The target is a cyclic nucleotide-binding domain (cNMP-BD) protein from an unclassified Synechococcus, and the sequence may cover just one domain. Its site runs along the C-terminal helices and onto neighboring strands and loops, mixing hydrophobic and charged side chains.

Target sequence: MLPPSTLPTPVELFADQQDGDLLTYPTGGLVFRVGDPVDAIYALQRGMVELSTEGEPGKLRYSAGEIFSYEDLAGSRLVHSHDATALTPVEVVRLPKARFVELILRHPTIVLALLERQHSRLREQRLEARHYY

The starting design, a two-helix minibinder of 71 residues: SEAEEKLGELIFQLIISKIVIDLLMSIAEFASPEDRREIRRIVREVKRENRRVQETIYRLARRIRRERERQ

Co-folded model of the target and the binder:
Amino acid sequence: MLPPSTLPTPVELFADQQDGDLLTYPTGGLVFRVGDPVDAIYALQRGMVELSTEGEPGKLRYSAGEIFSYEDLAGSRLVHSHDATALTPVEVVRLPKARFVELILRHPTIVLALLERQHSRLREQRLEARHYY
Amino acid sequence: SEAEEKLGELIFQLIISKIVIDLLMSIAEFASPEDRREIRRIVREVKRENRRVQETIYRLARRIRRERERQ
């Protein structure tokens, strides 16, 4: 049993923002493509999204409760470096990038949640990889 | 092959992890001392896992190379 949470989750915080847009995609739908401008960060409310790039073998999957595409903010790049494809029916909240930065400054617990999720993803991928060596 | 796909996924995830750490720490410089302490604690855990993933990448790459040399 998780402790009762009086703190909103990152996805709930995105959904509460006035500038946040709720968008839906069918299976196979493109949330964004390589080359699209990095204008927004996405919080996944329902479903699964896969990040991939043609010609690269690695693919990353995100599920409900996760935030994706914010790593593209780190460099001087102006465009997404990967396609984001719905693997299931998907609901996302799309939040403008400036609003995402402001949200983190108001709610630093988002940073904790993102880092904890990153740790979990790394561990899961590492343990799964043991089947191949 | 499946091993090559898994290797690509690990490399992709490790690249993302390093970017995410740097980005989130730069934003968190403006957080309270208590929040920064907690963030740094978790960052140490993620960095430890990054090192383990890097080791896994080396092992998997070596296995793939040995298989190619047998062919």
């Amino acid at each position: 049993m998780l402790p009762p949470s009086t703190l909103p989750t990152p996805v709930e915080l995105f959904a509460d923002q006035q500038d946040g847009d709720l968008l839906t995609y069918p299976t196979g739908g493109l949330v964004f493509r390589v080359g699209d401008p990095v204008d927004a960060i996405y919080a996944l409310q329902r479903g699964m999204v896969e990040l991939s790039t043609e010609g690269e073998p690695g693919k990353l999957r995100y599920s409900a409760g996760e935030i994706f595409s914010y790593e593209d903010l780190a460099g001087s790049r102006l465009v997404h470096s990967h396609d984001a494809t719905a693997l299931t029916p998907v609901e996302v909240v799309r939040l403008p990038k400036a609003r995402f930065v402001e949200l983190i400054l108001r709610h630093p617990t988002i940073v904790l949640a993102l880092l904890e999720r990153q740790h979990s993803r790394l561990r899961e991928q590492r343990l799964e990889a043991r089947h191949y060596y | 092959s499946e091993a090559e796909e898994k290797l690509g996924e690990l490399i992709f995830q490790l690249i993302i992890s390093k970017i995410v750490i740097d980005l989130l720490m730069s934003i968190a410089e403006f957080a309270s001392p208590e929040d920064r302490r907690e963030i740094r604690r978790i960052v140490r855990e993620v960095k430890r896992e990054n090192r383990r993933v890097q080791e896994t990448i080396y092992r998997l790459a070596r296995r793939i190379r040995r298989e190619r040399e047998r062919q």

Every structure and outcome here is an in silico prediction, a model's assessment rather than a measurement. Mutations always refer to the binder, and each round is made from, and compared with, the best design so far.

Round 1, S17Q+R52D, ranks far lower, and the model cannot place the variant with confidence. In the starting design, S17 on the first helix nestles against target Q118 and L122, while R52 on the second lies beside the like-charged target R126. Aspartate would remove that repulsion, but glutamine may need more room than the serine has. Without a reliable structure, this is conjecture.

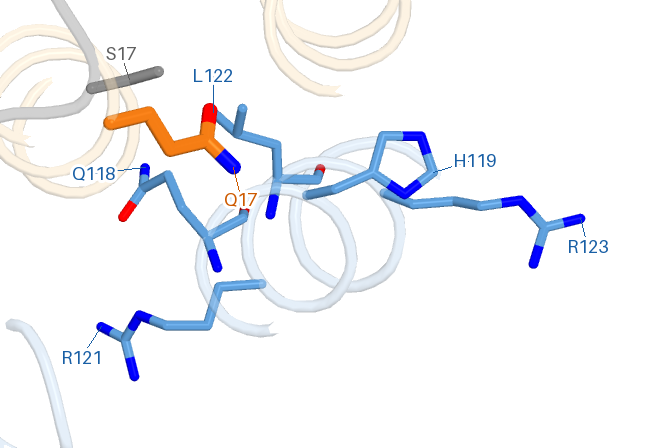
S17Q, overlaid on the earlier pose, near target Q118, H119 and L122, with the old side chain gray, the new one orange and target residues blue. Throughout, dashed lines are the polar contacts of just the one model drawn; the description keeps to bonds found in a majority of the models.

Round 2, I39L+I42V on the second helix, is predicted to weaken binding greatly. L39 still meets target V111 and L112. The shorter V42 keeps target L112 and L115 but no longer reaches E116. Across the binder, F12 loses target L51 and Q13 loses target L122, so these conservative swaps may shift how both helices sit.

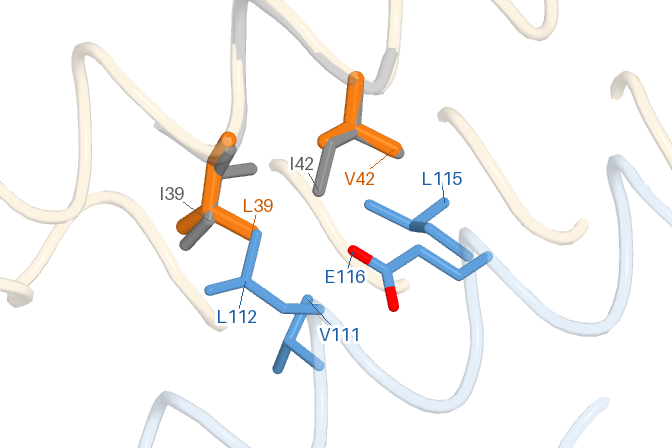
I39L and I42V beside target V111, L112, L115 and E116.

Round 3 tries L10K+V46I, which ranks far worse and yields no trustworthy complex. L10 originally lies against target Q125 and A129, and V46 against target H119. Lysine may bring a charge to a partly covered spot, or isoleucine's extra carbon may crowd the histidine. The two effects cannot be separated.

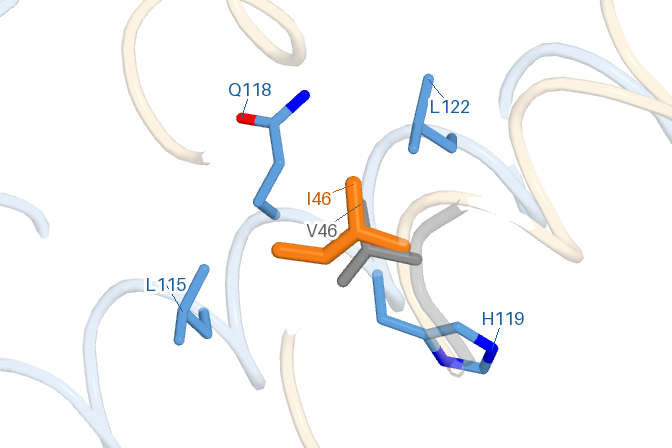
V46I, overlaid on the earlier pose, with target L115, Q118, H119 and L122.

In round 4, E9R+I42V is predicted to be harmful. R9 touches target G58 as the glutamate did, and this time V42 retains target L112, L115 and E116, so the contacts offer no explanation. Both designs containing I42V fall behind, which casts suspicion on shortening this side chain, though each has another mutation.

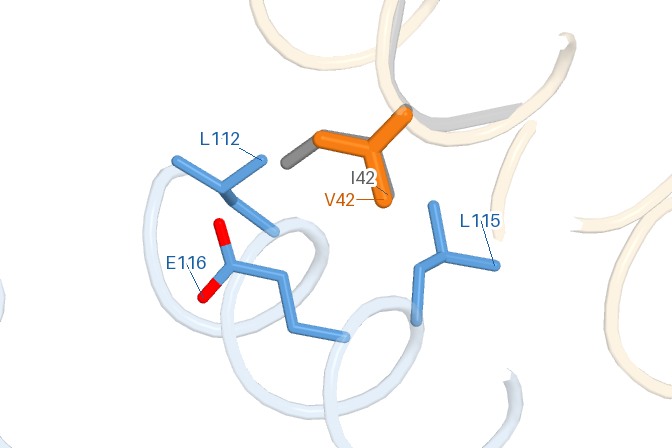
I42V next to target L112, L115 and E116.

Round 5, E2S+E49M, is predicted to diminish binding sharply, and the binder's placement becomes uncertain. E2, at the binder's N-terminus, rests on target Y132 in the starting design. E49 lies against target L122 and R123 and forms a salt bridge with R126. Methionine cannot supply that charge pairing, a plausible cost, although E2S may contribute.

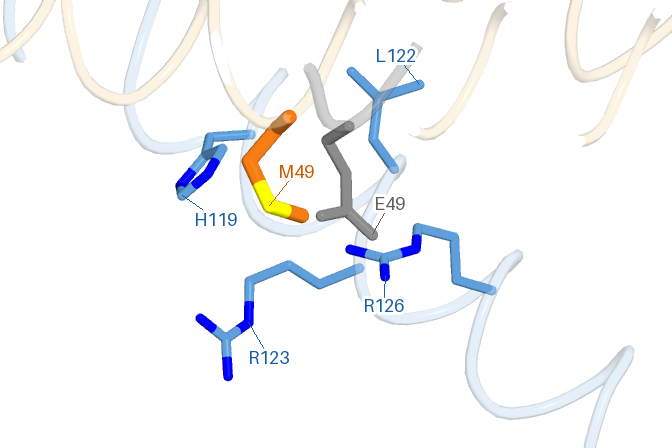
E49M among target H119, L122, R123 and R126.

Round 6 pairs L24F+L60I and ranks about the same. F24 occupies the leucine's hydrophobic patch of target Y70, V111, L114 and L115, and binder I60 keeps target Y132 and Y133. Both spots seem able to take a differently shaped nonpolar side chain. The starting design remains the best design so far.

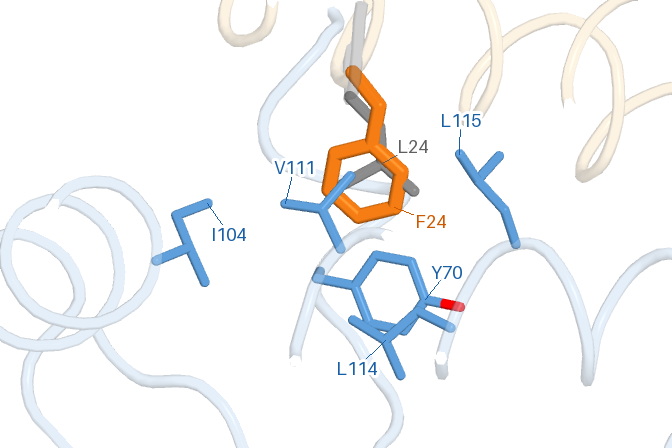
L24F amid target Y70, I104, V111, L114 and L115.

With F12Y+I19M, round 7 ranks lower. F12 contacts target L51, K59, L60 and H82, whereas tyrosine keeps only H82. M19 moves from target E71 to A74, and binder L23 and L24 both lose target Y70. The added hydroxyl or the longer methionine may displace the first helix.

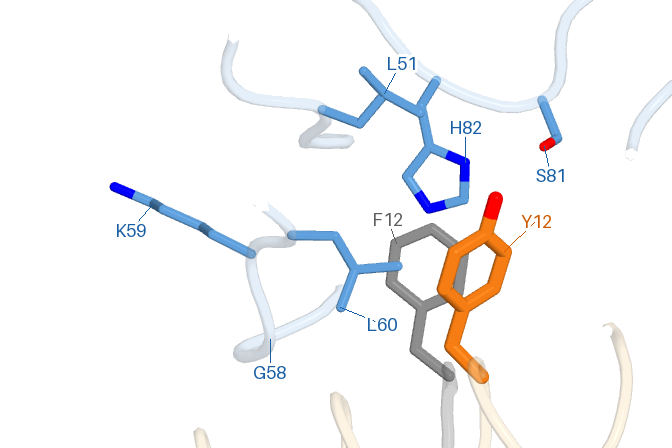
F12Y near target L51, K59, L60 and H82.

Round 8, I19T+R59K, is predicted to be helpful. T19 stays against target E71, and binder K59 against target Y133. Nearby, Q13 gains contact with target Q125 as K6 loses its hydrogen bond there. A polar threonine may suit the acidic neighbor better than isoleucine, but the contacts do little to explain the gain. Both mutations carry forward.

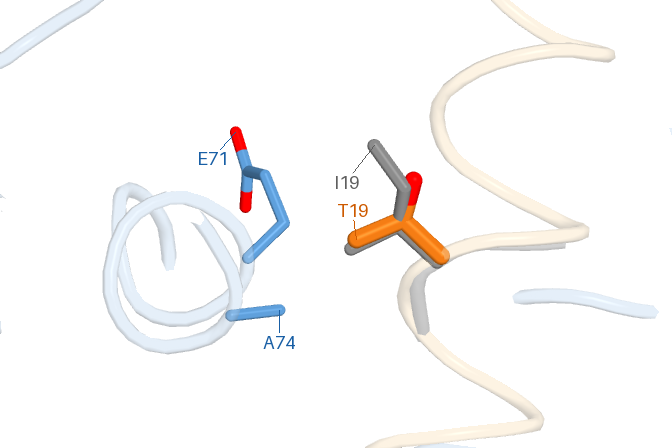
I19T beside target E71 and A74.

Round 9, T19R+E45R, is predicted to boost binding. Where threonine only touched target E71, R19 forms a salt bridge with target D72 and a hydrogen bond to S81. E45 merely grazed target H119, but R45 makes a salt bridge with target E116. Each helix now offers a long, positive side chain to an acid, which probably explains the gain, though their shares are unknown. This becomes the best design so far.

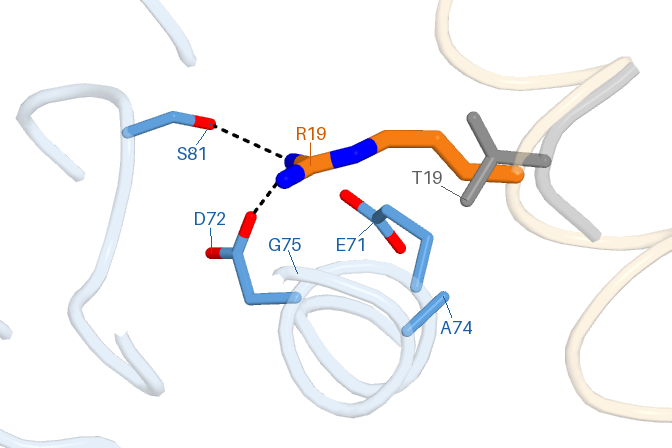
T19R with target E71, D72, A74 and S81.

In round 10, Q13E+L24F ranks higher. E13 turns the glutamine's hydrogen bond with target R121 into a salt bridge and hydrogen bonds to target Q118 and Q125. F24 restores the contact with target Y70 that L24 lost in round 9, and R19 adds a hydrogen bond to the backbone of target A74. Since L24F brought no gain in round 6, the new charge pair is the likelier cause, but the background has changed. Both mutations are kept.

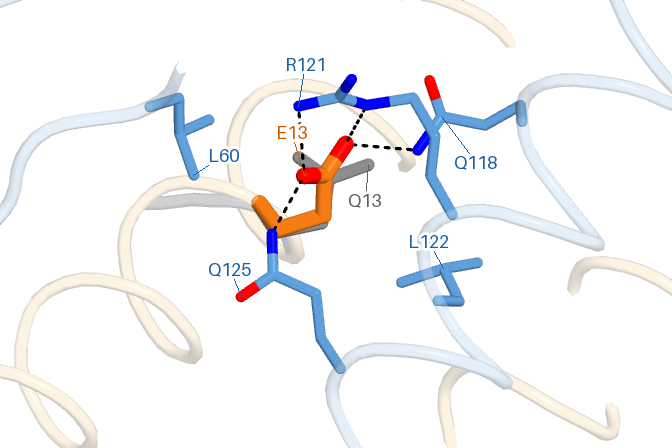
Q13E among target L60, Q118, R121, L122 and Q125.

Round 11, F12Q+R52Y, is predicted to be harmless, with no gain. Q12 gives up target L51, G58 and K59, keeps L60 and hydrogen bonds to H82. Y52 rests against target R126 without the like-charge pairing. A polar contact may make up for lost ring packing, or the mutations may offset each other. Neither is kept.

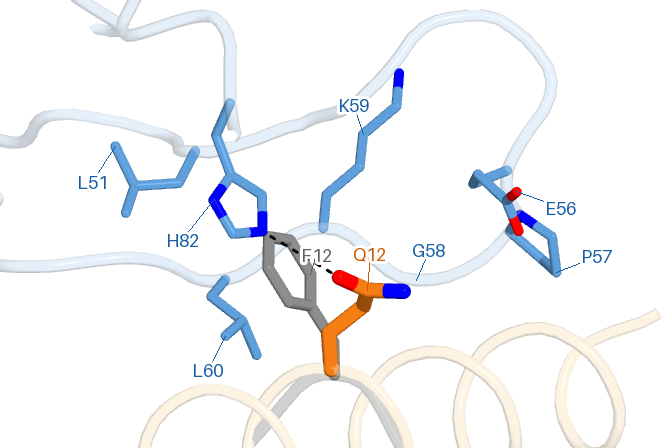
F12Q near target L51, G58, K59, L60 and H82.

Round 12 brings E9S+F12M and leaves the ranking essentially unchanged. E9 is only marginally in contact by now, while S9 hydrogen bonds to the backbone of target K59. M12 preserves the phenylalanine's contacts with target L51, G58, K59, L60 and H82. An aromatic ring appears optional here, and the round 10 design stays ahead of its predecessors as the one to build on.

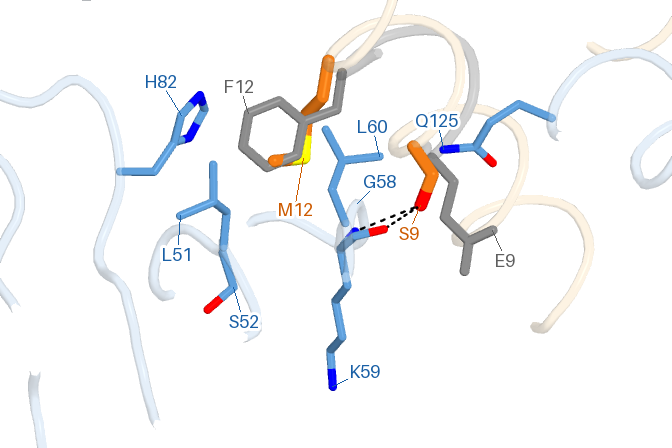
E9S and F12M beside target L51, G58, K59, L60 and H82.

For round 13, R52L+R63A makes no clear difference to predicted binding and is set aside. L52 keeps contact with target R126 without the repulsion. A63, late in the second helix, still touches target Y133 but loses the hydrogen bond to the backbone of Y132. Unless the effects cancel, neither arginine seems to matter much.

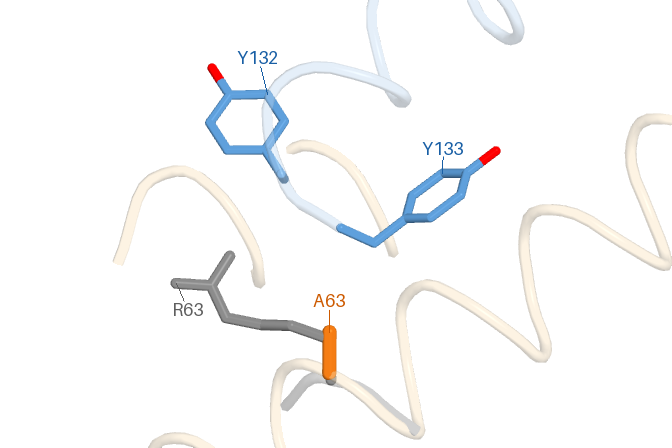
R63A next to target Y132 and Y133.

Round 14, S17F+F30L, is predicted to be very harmful. Position 30 only brushes target L105 with either residue. F17 adds target H119 to the serine's Q118 and L122, but E13 loses its hydrogen bond to target Q125, and R19 its bond to the backbone of target A74. The ring may wedge the surfaces apart. Together with round 1, this suggests that position 17 has little spare room, though neither round isolates it.

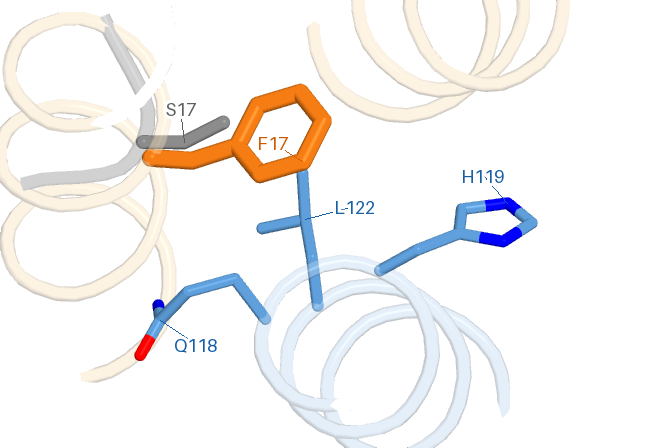
S17F against target Q118, H119 and L122.

In round 15, E9S+I42K ranks level with the best design so far and is not adopted. S9 again hydrogen bonds to the backbone of target K59. K42 loses target L112, keeps L115 and forms a salt bridge with E116. Lysine's long stem and charged tip may compensate for lost packing in a way valine cannot.

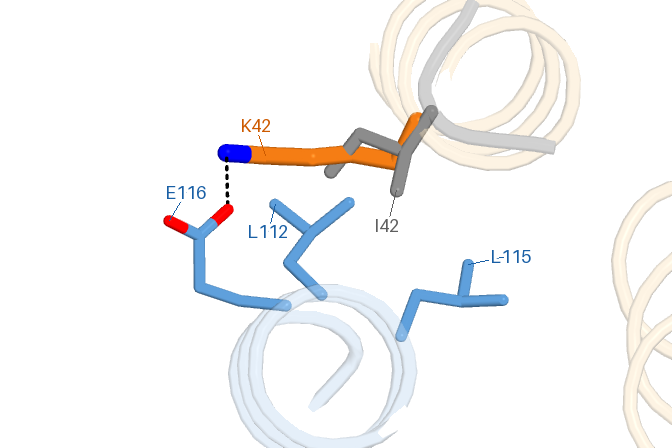
I42K with target L112, L115 and E116.

Round 16, L23M+R45A, is predicted to weaken binding. M23 meets target Y70 and L73 just as leucine does. A45 loses the salt bridge with target E116 and scarcely reaches H119, and R19 loses its hydrogen bond to the backbone of target A74. The missing salt bridge is the most direct explanation and agrees with round 9, although L23M may share the cost.

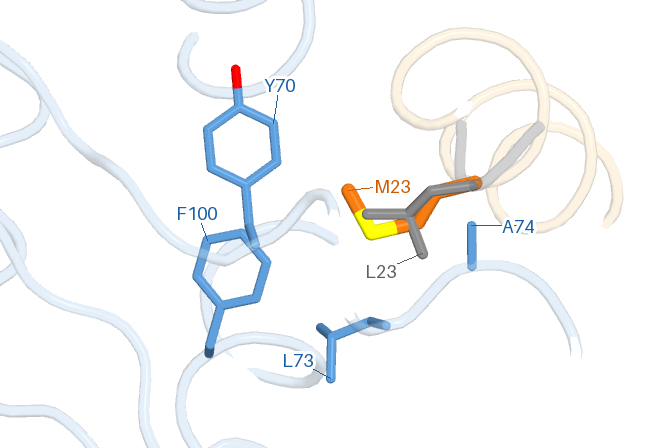
L23M near target Y70, L73, A74 and F100.

With I16R+R19K, round 17 ranks neither better nor worse. R16 keeps the isoleucine's target L60 and E71, adding a salt bridge with E71 and hydrogen bonds to target Y62, Y70 and Q118, but it comes close to the positive target R121. K19 keeps only the hydrogen bond to target S81. Repulsion, the cost of burying charge and the losses at position 19 may cancel the new bonds. The pair is dropped.

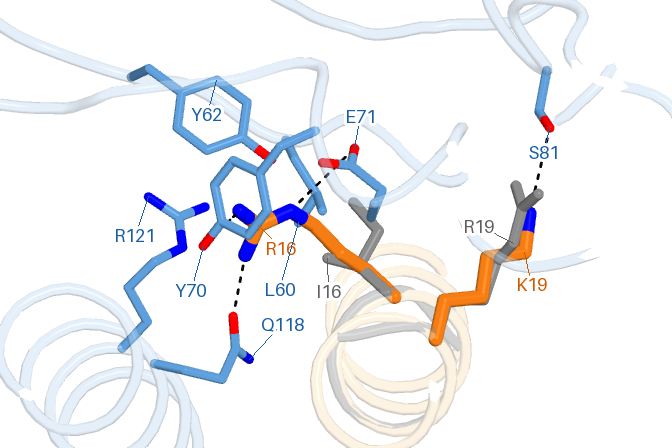
I16R and R19K among target Y62, Y70, E71, S81, Q118 and R121.

Round 18, R19K+K59R, is predicted to be neutral and is not kept. Here K19 retains target E71, the salt bridge with D72 and the hydrogen bond to S81, losing only the backbone bond to A74. Binder R59 touches target Y133 as lysine does. Either basic residue seems to serve at both positions, which hints that I19T was the more useful part of round 8.

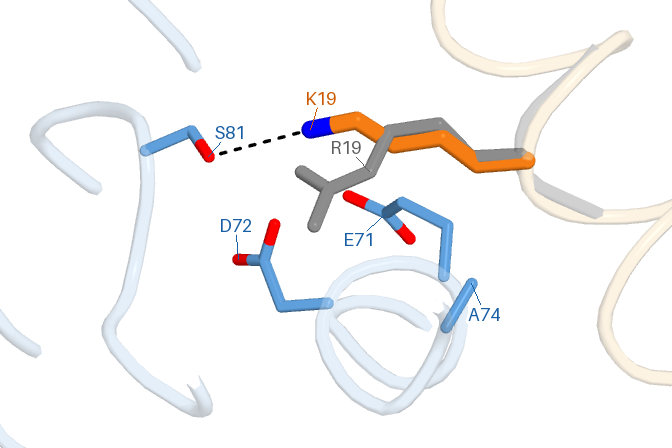
R19K beside target E71, D72, A74 and S81.

Round 19, A3K+V53S, ranks about the same and is also left out. K3 touches target Y132 as alanine does, while S53 largely withdraws from target L122 and R126. The valine's packing may contribute little, or small gains elsewhere, such as E13 settling against target Q125, may mask its loss.

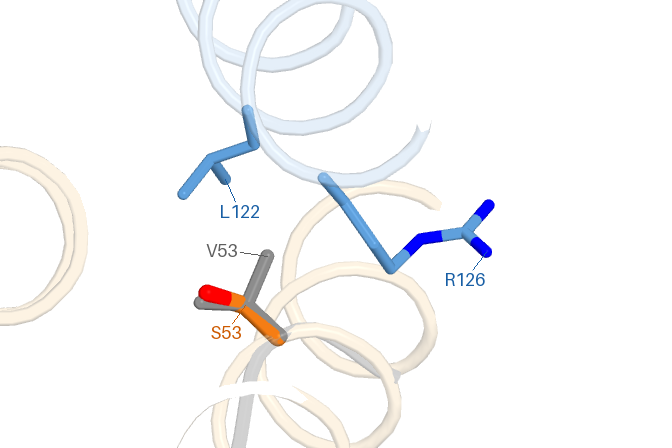
V53S near target L122 and R126.

The best design overall comes from round 10. It carries Q13E+I19R+L24F+E45R+R59K, ranks far higher than the start and has a confidently predicted interface.

Final sequence: SEAEEKLGELIFELIISKRVIDLFMSIAEFASPEDRREIRRIVRRVKRENRRVQETIYKLARRIRRERERQ

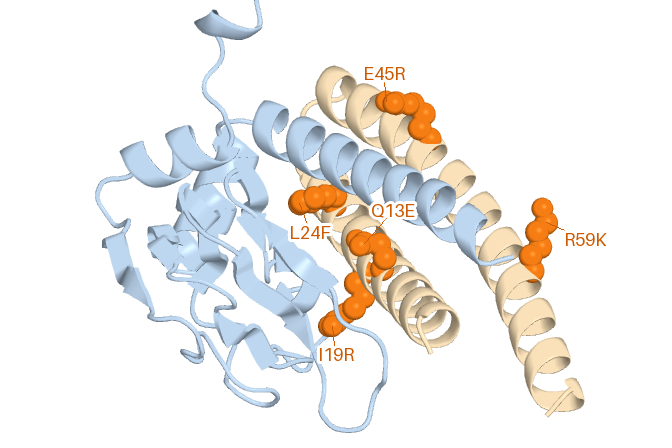
The whole final complex, with the target pale blue, the binder pale orange and the side chains that differ from the start as orange spheres.

For this target, the predictions favor a hydrophobic center flanked by complementary charges, with the caution that every mutation is tested in a pair. The center sets binder V20, L23, F24, I27, I39, I42 and V43 against target Y70, L73, I104, V111, L112, L114 and L115. Leucine or phenylalanine fits at binder position 24, and isoleucine or lysine at 42. Around this center, the favored binder residues are arginine or lysine at 19 for target D72 and S81, arginine at 45 for target E116, and glutamate at 13 for target R121. Glutamate at 49, facing target R126, also looks worth preserving.

Binder position 12 accepts phenylalanine, methionine or glutamine near target H82, and positions 3, 52, 53, 59, 60 and 63 tolerate the substitutions tried. The predictions argue most consistently against enlarging binder S17 or shortening I42 to valine. They also advise caution with removing the charges at 45 and 49, and with the pairs L10K+V46I, I39L+I42V and F12Y+I19M. Extra contacts alone do not raise the ranking, and the favored ones match the target's charges without crowding the helices.